# Tuning a nanobody against the loops of a serine acetyltransferase

The starting design is a nanobody that rests all three of its complementarity-determining regions (CDRs) on loops of a Bacteroidaceae serine acetyltransferase. Every structure here is modelled, and every verdict on binding is a prediction drawn from the modelled interface rather than a measurement.

Target, possibly one domain of the enzyme: MGVLINPHVSIGENTKIGNNCSIVGQGPYKNAPIIGNHVYIGPGAVIQGPVVIDDNVIIAPNCVVTKSVPQYAIVAGVPAKIIGDVRKLDYDIFKNESWNDNIHLYLENQEIH

Starting nanobody: QVQLVESGGGVVQPGRSLRLSCAASGFTFSINIMGWYRQAPGKQRELVARIYNDGDTTNYADSVKGRFTISRDNSKNTMYLQMNSLKPEDTAVYYCAARAVGSSGKLYDYWGQGTQVTVSS

Predicted complex (target, then binder):
């Protein structure tokens, strides 16, 4: 299913984006979201406005993000709230080499006309 | 041309305070993230503090929480680090860093040259 990404959004390396996400802003680059490196964006999440998602963040499925998210945060809910720290997980999705190798291809497939 | 210039470093006794400044120039767009990093001799560069474009969101290393405060003044395009209750372990070169979207639409990281902070008797 499709991902809606404003063309002015910047997305870092090794970032995973789930299906049915909306990453949106309006106007010039400073109004578009900026997504860092090694971010996991769960399916159905909405990231809206001039916000920064820093490196090594997990955004839970169906989360609505309207404020910047600091490094290593796990956020969930509507509106998003910090619920944890990725460094404390038993499972580190950012170290899955198969997932990291495929994120580049996933992003290209989401930009089709 | 984009520049980040640190100032305010020096030699101080333990328990004293310093305030670092980072002046940003040459940016035609708002800076999305600013931060301070430090590197002690023989150690890897580590994050000290970051401040995000909303001005309210900050992040600190555990070792400096409660002692250091990051702030920014958008009218002067300047970031500050107030360092209180300094310890010998805080001795390092302190680097200003910024992340911003350039005119090409790409995300770039910028670094200053660093300022020395030495905490000793």
């Amino acid at each position: 299913m499709g991902v809606l990404i404003n063309p002015h959004v910047s997305i870092g390396e090794n970032t995973k984006i789930g299906n049915n996400c909306s990453i949106v802003g309006q106007g010039p680059y400073k109004n578009a979201p900026i997504i860092g490196n090694h971010v996991y964006i769960g399916p159905g999440a909405v990231i809206q406005g001039p916000v920064v998602i820093d490196d090594n963040v997990i955004i839970a499925p169906n989360c609505v993000v309207t404020k910047s998210v600091p490094q290593y945060a796990i956020v969930a809910g509507v509106p998003a709230k910090i619920i944890g720290d990725v460094r404390k997980l038993d499972y580190d999705i950012f170290k899955n080499e198969s997932w990291n190798d495929n994120i580049h291809l996933y992003l290209e497939n989401q930009e089709i006309h | 041309q984009v520049q980040l210039v640190e100032s305010g470093g020096g030699v101080v006794q333990p328990g004293r305070s310093l305030r670092l400044s980072c002046a940003a120039s040459g940016f035609t767009f708002s800076i999305n993230i600013m931060g301070w990093y430090r590197q002690a001799p023989g150690k890897q560069r580590e994050l000290v503090a970051r401040i995000y474009n909303d001005g309210d969101t900050t992040n600190y290393a555990d070792s400096v929480k409660g002692r250091f405060t990051i702030s920014r003044d958008n009218s002067k395009n300047t970031m500050y680090l107030q360092m209180n209750s300094l310890k010998p372990e805080d001795t390092a070169v302190y680097y200003c860093a910024a992340r911003a979207v350039g005119s090409s639409g790409k995300l770039y990281d910028y670094w200053g040259q660093g300022t020395q902070v030495t905490v000793s008797s």

Residues are numbered sequentially along each chain, not by an antibody scheme. In CDR1, Asn32 lies against target Ile34 and Ile33 against target Val52. In CDR2, Arg50, Tyr52, Asn53 and Thr57 cover a patch that includes target Val52, Asp54, Ser68 and Pro70. CDR3 reaches target Ser10, Ile34 and Asp55. Each candidate makes substitutions in the current lead, initially this nanobody.

## The CDR2 patch and CDR3

The first candidate is Tyr52Arg/Arg99Gln/Gly102Phe. Tyr52 packs against target Val52, Asp54, Ser68 and Pro70, and hydrogen-bonds to Asp54 and the Gln71 backbone. Arg99 forms a salt bridge with target Asp55, while Gly102 has no steady partner. By the model, this candidate is far less likely to bind. No reliable pose emerges, plausibly because a well-packed ring and a charge pair disappear together.

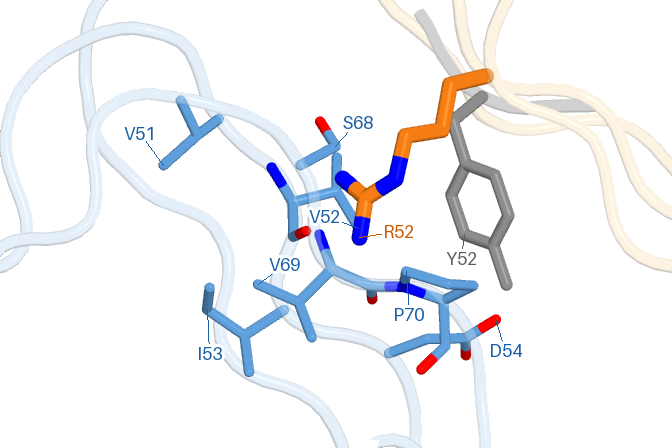
Tyr52Arg is laid onto the earlier pose, with the old side chain gray, the new one orange and target residues, including Val52, Asp54 and Pro70, blue. These views use one predicted model apiece and draw its polar contacts as dashes; only those that persist from model to model count as bonds in the text.

Arg50Gly/Tyr52Lys/Gly102Arg changes the same tyrosine and glycine, along with Arg50, which pairs with target Asp54. The set is predicted to diminish binding sharply. The model cannot place it with confidence; a flexible lysine may be poor compensation for both ring and arginine.

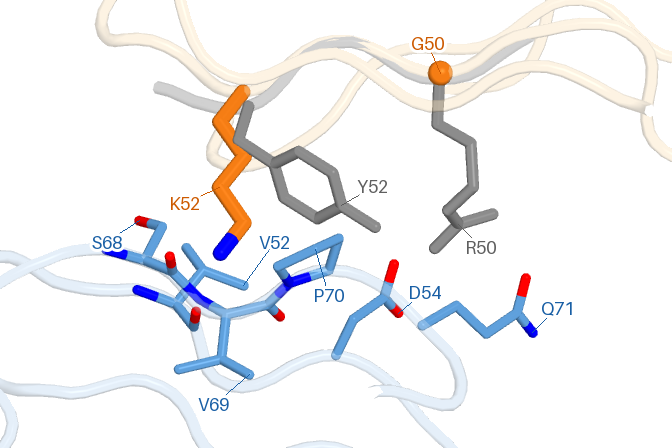
Tyr52Lys and Arg50Gly are overlaid on the earlier pose near target Val52, Asp54 and Gln71.

Tyr52Phe/Val101Asn/Ser104Gly removes the tyrosine's hydroxyl, replaces a valine resting on target Ile34 and trims a serine with no regular contact. It is predicted to be damaging. The pose is uncertain, but lost hydrogen bonding or a polar amide beside the target's isoleucine could be responsible.

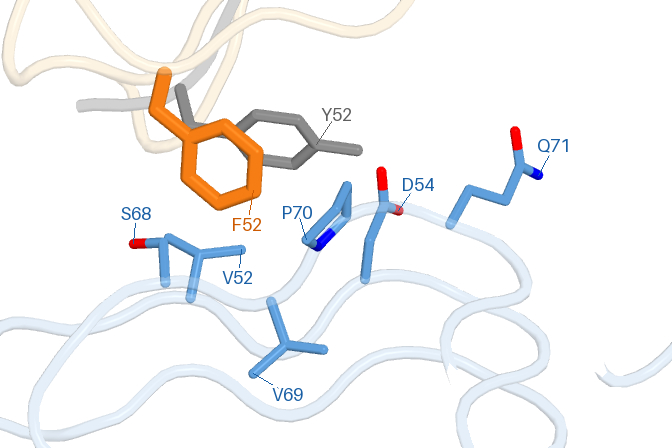
Tyr52Phe is set on the earlier pose among target Asp54, Ser68, Pro70 and Gln71.

Tyr52Leu/Ser104Gly/Leu107Ile makes position 52 aliphatic, trims that serine again and reshapes a leucine touching target Ile34. This combination is predicted to boost binding and becomes the current lead. Leu52 packs against target Val52 and Ser68 without the tyrosine's hydrogen bonds, Ile107 meets target Ser10, and Gly104 stays free. Elsewhere, binder Ile33 gains target Asp54, Val101 gains target Ser10, and Asn59 hydrogen-bonds to the target's Gln71 backbone. A smaller residue at 52 may let its neighbours settle closer, though no substitution can be credited alone.

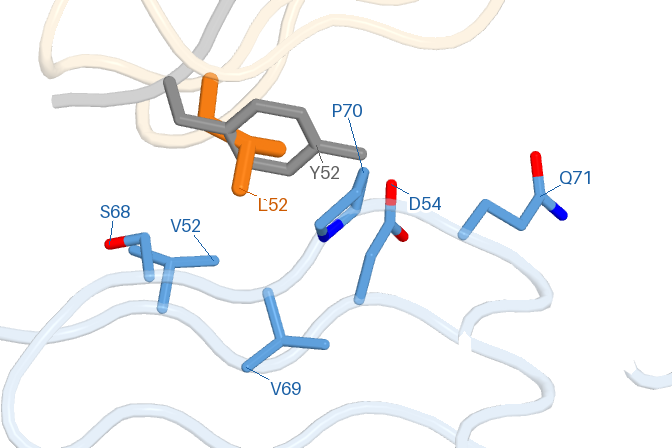
Tyr52Leu is shown with target Val52, Asp54, Ser68 and Pro70.

Leu52Ile/Gly105Arg/Ile107Val alters both new packing residues and Gly105, whose backbone hydrogen-bonds to target Ser10. The model rates it much less likely to bind and offers no dependable pose. Branching nearer the backbone at 52 may fit badly, or arginine may disturb the glycine's turn.

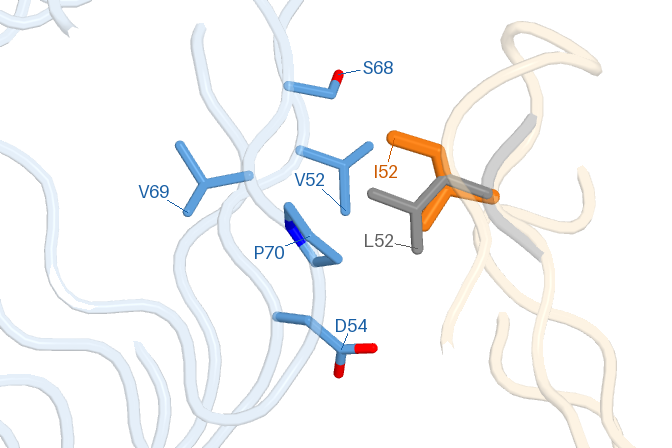
Leu52Ile is superimposed on the earlier pose beside target Val52 and Ser68.

In Leu52Lys/Thr57Asn/Val101Ile, the outgoing leucine touches target Val52 and Ser68, the threonine Ser68 and Pro70, and the valine Ser10 and Ile34. Predicted binding falls steeply. With no settled pose, one can only infer that more polar side chains serve the CDR2 packing surface poorly.

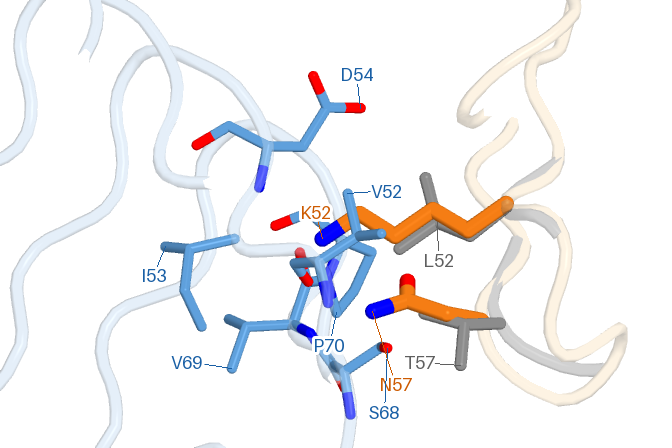
Leu52Lys and Thr57Asn are laid onto the earlier pose by target Val52, Ser68 and Pro70.

## CDR1 and the middle of CDR3

Ile33Leu/Ser103Pro/Gly104Ser changes the isoleucine lying on target Val52 and Asp54, plus two residues without lasting contacts. It is predicted to be severely damaging. The binding geometry is unresolved; adding proline while removing glycine could restrict the shapes open to CDR3.

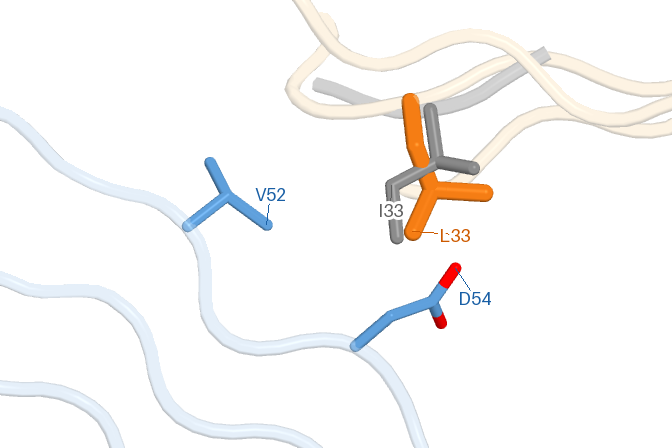
Ile33Leu appears beside target Val52 and Asp54.

Ile33His/Leu52Tyr/Asn59Gln replaces that same isoleucine, restores tyrosine over target Val52 and Ser68, and lengthens the asparagine bonded to target Gln71. By the model, it is less likely to bind than the current lead. Tyr52 recovers its original contacts, and Gln59 keeps the hydrogen bond while adding target Pro70. Binder Asn32 and Asp54 also gain contacts, but His33 only grazes the target, and Thr57, Val101 and Gly105 each lose one. The gains apparently fail to offset these scattered losses.

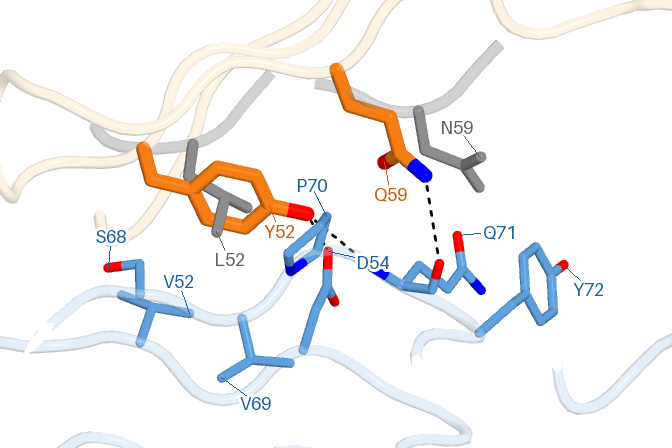
Leu52Tyr and Asn59Gln are shown with target Asp54, Pro70 and Gln71.

Ile33Ala/Val101His/Tyr108Ala shrinks the isoleucine, replaces the valine on target Ser10 and Ile34, and removes a ring with no steady contact. The change is predicted to be advantageous, and all three substitutions pass into the current lead. His101 hydrogen-bonds to target Ser10 and the backbones of His8 and Ala32, while packing against Ser10, Ala32 and Ile34. Neither alanine holds the target. Binder Asn32, Arg50 and Arg99 gain packing, while Asn59 and Gly105 lose their earlier hydrogen bonds. Histidine's mix of flat surface and polar nitrogens is an attractive explanation, although the alanines may contribute.

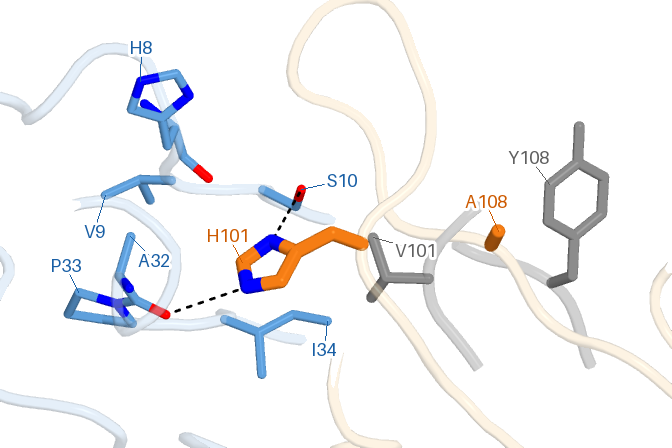
Val101His and Tyr108Ala are drawn with target His8, Ser10, Ala32 and Ile34.

Asn32Phe/His101Ile/Ile107Leu exchanges that histidine, the asparagine on target Ile34 and Val52, and the isoleucine now spanning target Ser10, Ile11, Gly12 and Ile34. Binding is predicted to diminish greatly. No convincing pose results, perhaps partly because isoleucine's side chain cannot supply histidine's hydrogen bonds.

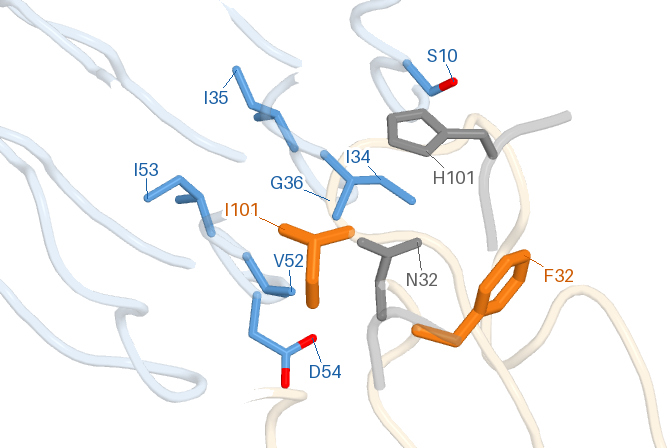
His101Ile and Asn32Phe are overlaid on the earlier pose near target Ser10, Ile34 and Val52.

Thr57Ile/Arg99Leu/His101Gln also replaces the histidine, together with Thr57 on target Pro70 and Arg99, which now touches target Ile34 and bridges to Asp54 and Asp55. The model finds binding far less likely and the placement unclear. Leaving two acidic residues without their shared positive partner is a probable cost.

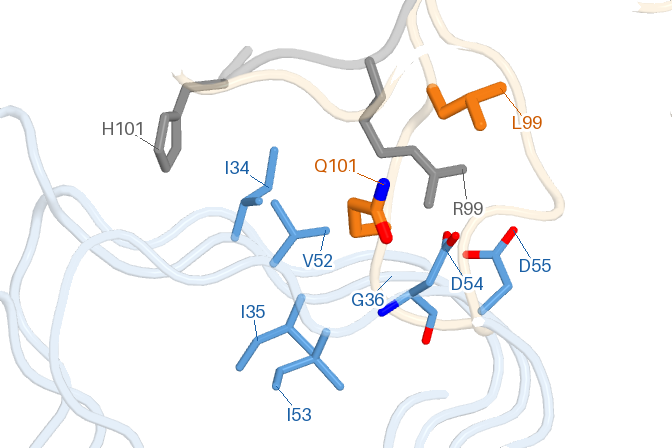
His101Gln and Arg99Leu are set on the earlier pose by target Ile34, Asp54 and Asp55.

## The rim around target Pro70

Thr57Tyr/Asn59His/Gly102Tyr puts rings in place of the threonine on target Pro70 and two residues that skim target Gln71 and Ser10, respectively. It is predicted to be highly damaging. Tyr57 meets target Ser68, His59 takes over Pro70, and Tyr102 hardly reaches Ser10. Meanwhile, binder Asn32, Leu52 and Ile107 lose packing on target Val52, Asp54 and Ile34, respectively, suggesting that bulk at the rim loosens the centre.

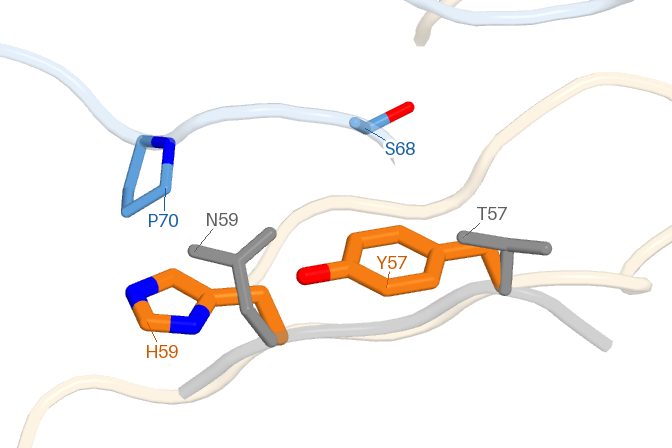
Thr57Tyr and Asn59His appear by target Ser68 and Pro70, with the old binder laid onto the new pose.

Ala33Thr/Thr57Pro/Gly102Ser revisits that threonine and glycine and enlarges the contact-free Ala33. This candidate is much less likely to bind, by the model. Its pose is doubtful, and proline may distort the CDR2 backbone.

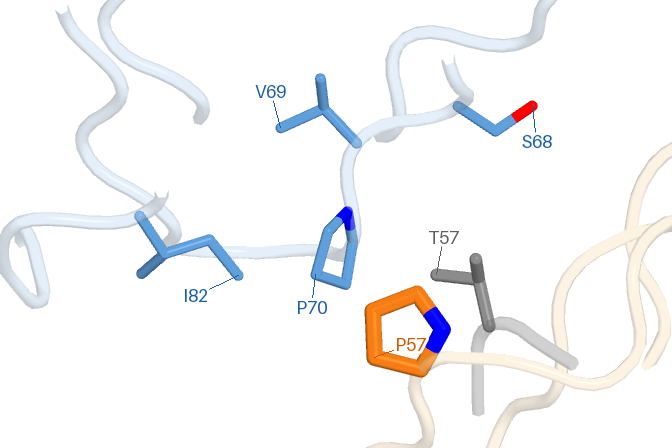
Thr57Pro is shown with target Ser68, Val69 and Pro70.

In Phe29Val/Ala33Phe/Thr57Val, only the threonine has a steady partner beforehand, target Pro70. The prediction is a large loss of binding. Without a trustworthy pose the cause stays open, though phenylalanine could crowd position 33, and Phe29 may support CDR1 internally.

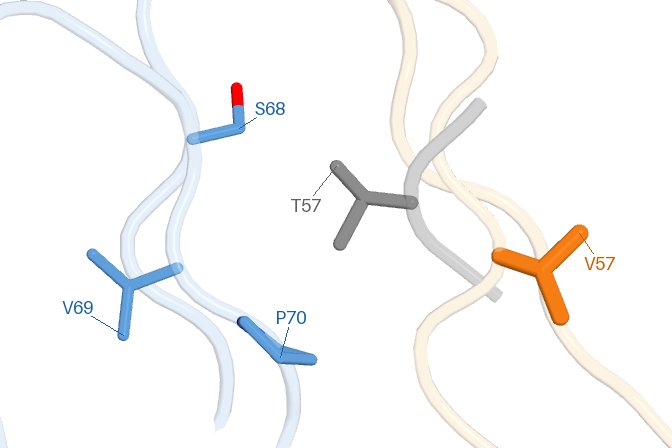
Thr57Val is superimposed on the earlier pose beside target Ser68, Val69 and Pro70.

## The acidic sites and the target's Ser10 loop

Phe29Tyr/Arg50Tyr/Leu52Val changes the noncontacting Phe29, the arginine paired with target Asp54, and the leucine on target Val52, Asp54 and Ser68. It is predicted to diminish binding markedly. No clear arrangement emerges; tyrosine cannot replace the charge, and valine may be too short.

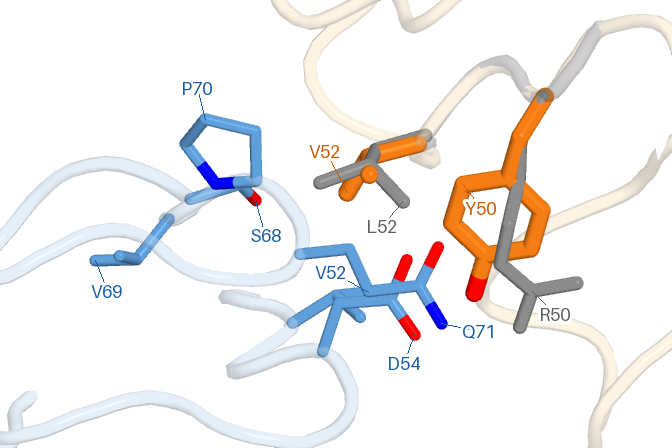
Leu52Val and Arg50Tyr are laid onto the earlier pose near target Val52, Asp54 and Ser68.

Phe29Lys/Lys106Arg/Ile107Val combines another change at 29 with two in CDR3. Lys106 forms a salt bridge with target Glu13 and a backbone hydrogen bond to Ser10, while Ile107 covers that same loop and target Ile34. The model judges the set very damaging. The pose shifts, none of the new residues keeps a steady contact, and Arg99 loses its bridge to target Asp54. Even conservative swaps may upset this fit, although Lys29 could also be responsible.

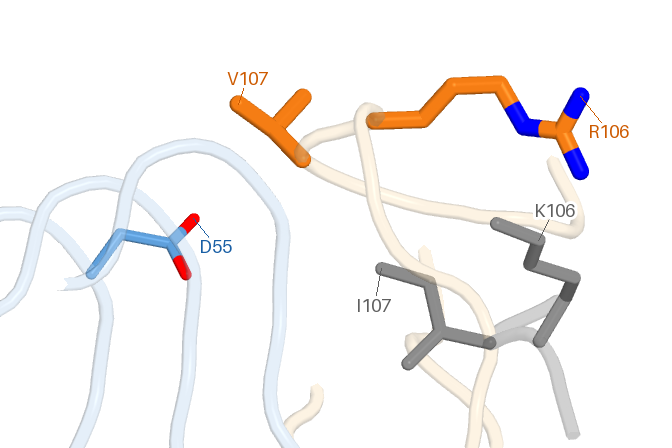
Ile107Val and Lys106Arg are drawn with target Asp55, the old binder overlaid on the new pose.

Arg50Lys/Leu52Ile/Asp54Asn alters two residues touching target Asp54, plus the binder's own Asp54, which brushes target Ser68. Binding becomes far less likely in the model. The pose is undetermined, but the result hints that shape matters beyond charge and hydrophobicity.

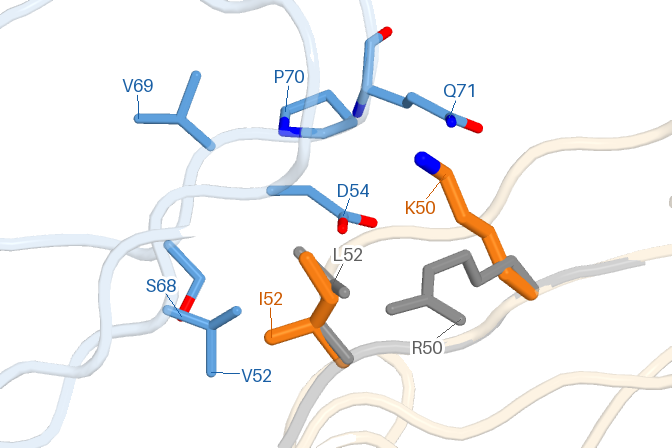
Leu52Ile and Arg50Lys are set on the earlier pose beside target Val52, Asp54 and Ser68.

Ala100Met/His101Tyr/Lys106His replaces an alanine grazing target Ile34, the histidine bonded to target His8, Ser10 and Ala32, and the lysine paired with target Glu13. A steep drop in binding is predicted. The model finds no firm placement, possibly because added bulk and a lost charge unsettle CDR3.

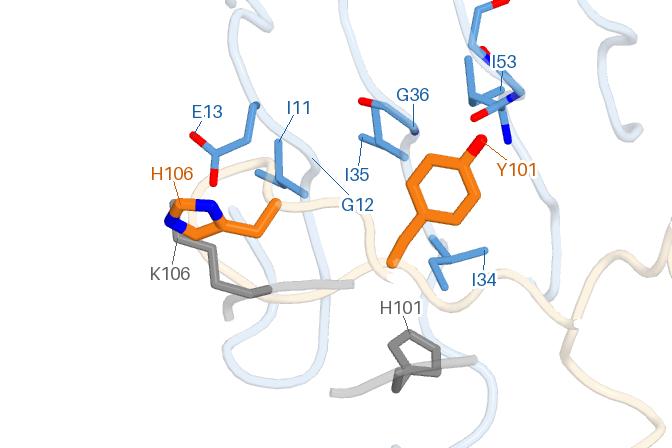
His101Tyr and Lys106His are overlaid on the earlier pose near target Glu13, Ile34 and Asp55.

Ala33Ile/His101Tyr/Gly105Trp reverts the contact-free alanine and replaces both the histidine and Gly105, now bonded backbone to backbone with target Ile11. It is predicted to be strongly damaging. In a shifted pose, Ile33 touches target Val52, Tyr101 packs against target Ser10 and Ile34 without hydrogen bonds, and Trp105 bonds to target Glu13 and touches Asn14. Binder Thr57 and Asn59 gain contacts, but Asn32, Arg50 and Leu52 lose packing. The larger residues seem to win new contacts at the expense of established ones.

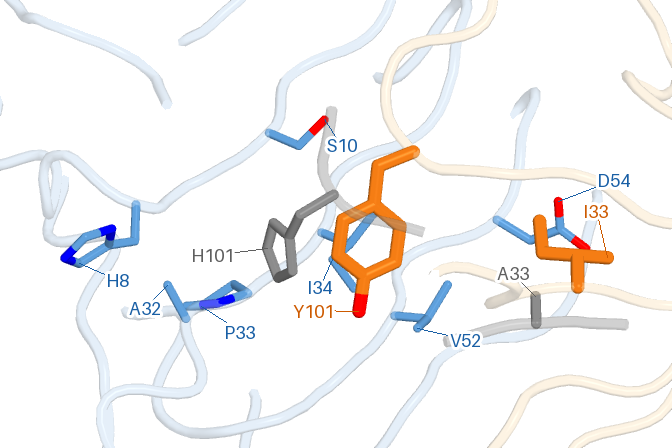
His101Tyr and Ala33Ile are shown with target Ser10, Ile34 and Val52.

## The whole interface

The best design carries Ile33Ala/Tyr52Leu/Val101His/Ser104Gly/Leu107Ile/Tyr108Ala. By the model it is far more likely to bind than the starting nanobody, with moderate confidence in its interface.

Final nanobody: QVQLVESGGGVVQPGRSLRLSCAASGFTFSINAMGWYRQAPGKQRELVARILNDGDTTNYADSVKGRFTISRDNSKNTMYLQMNSLKPEDTAVYYCAARAHGSGGKIADYWGQGTQVTVSS

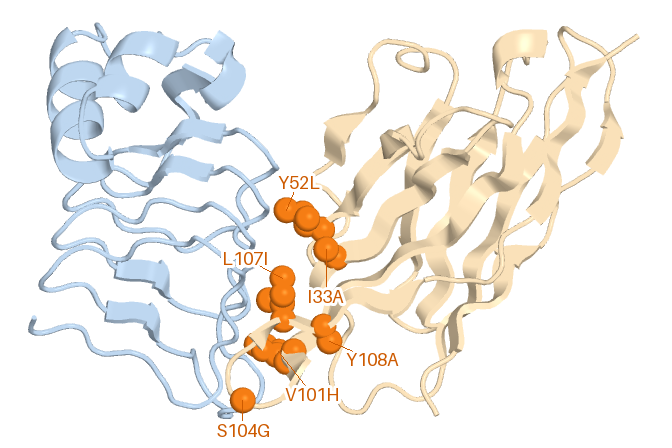
The final complex shows the target in pale blue, the binder in pale orange and the side chains that differ from the start as orange spheres.

The predictions favor positive side chains opposite the target's acids: Arg50 at Asp54, Arg99 at Asp54 and Asp55, and Lys106 at Glu13. Around target Val52, Ser68 and Pro70, they favor modest bulk, with binder Leu52 and Thr57 packing and Asn53 hydrogen-bonding to target Ser68 and the Pro50 backbone. Nearby, binder Asn32 spans target Ile34 and Val52, and position 33 can be small.

Between target Ser10 and Ile34, the favored design has a ring that both packs and hydrogen-bonds, His101, with hydrophobic Ile107 alongside and backbone hydrogen bonds from Gly105 and Lys106.

The predictions disfavor combinations that remove the salt bridges, replace His101, put charged or beta-branched residues at binder position 52, or add bulk at 57, 102 or 105. Because the substitutions come in groups, each single-position preference remains an inference.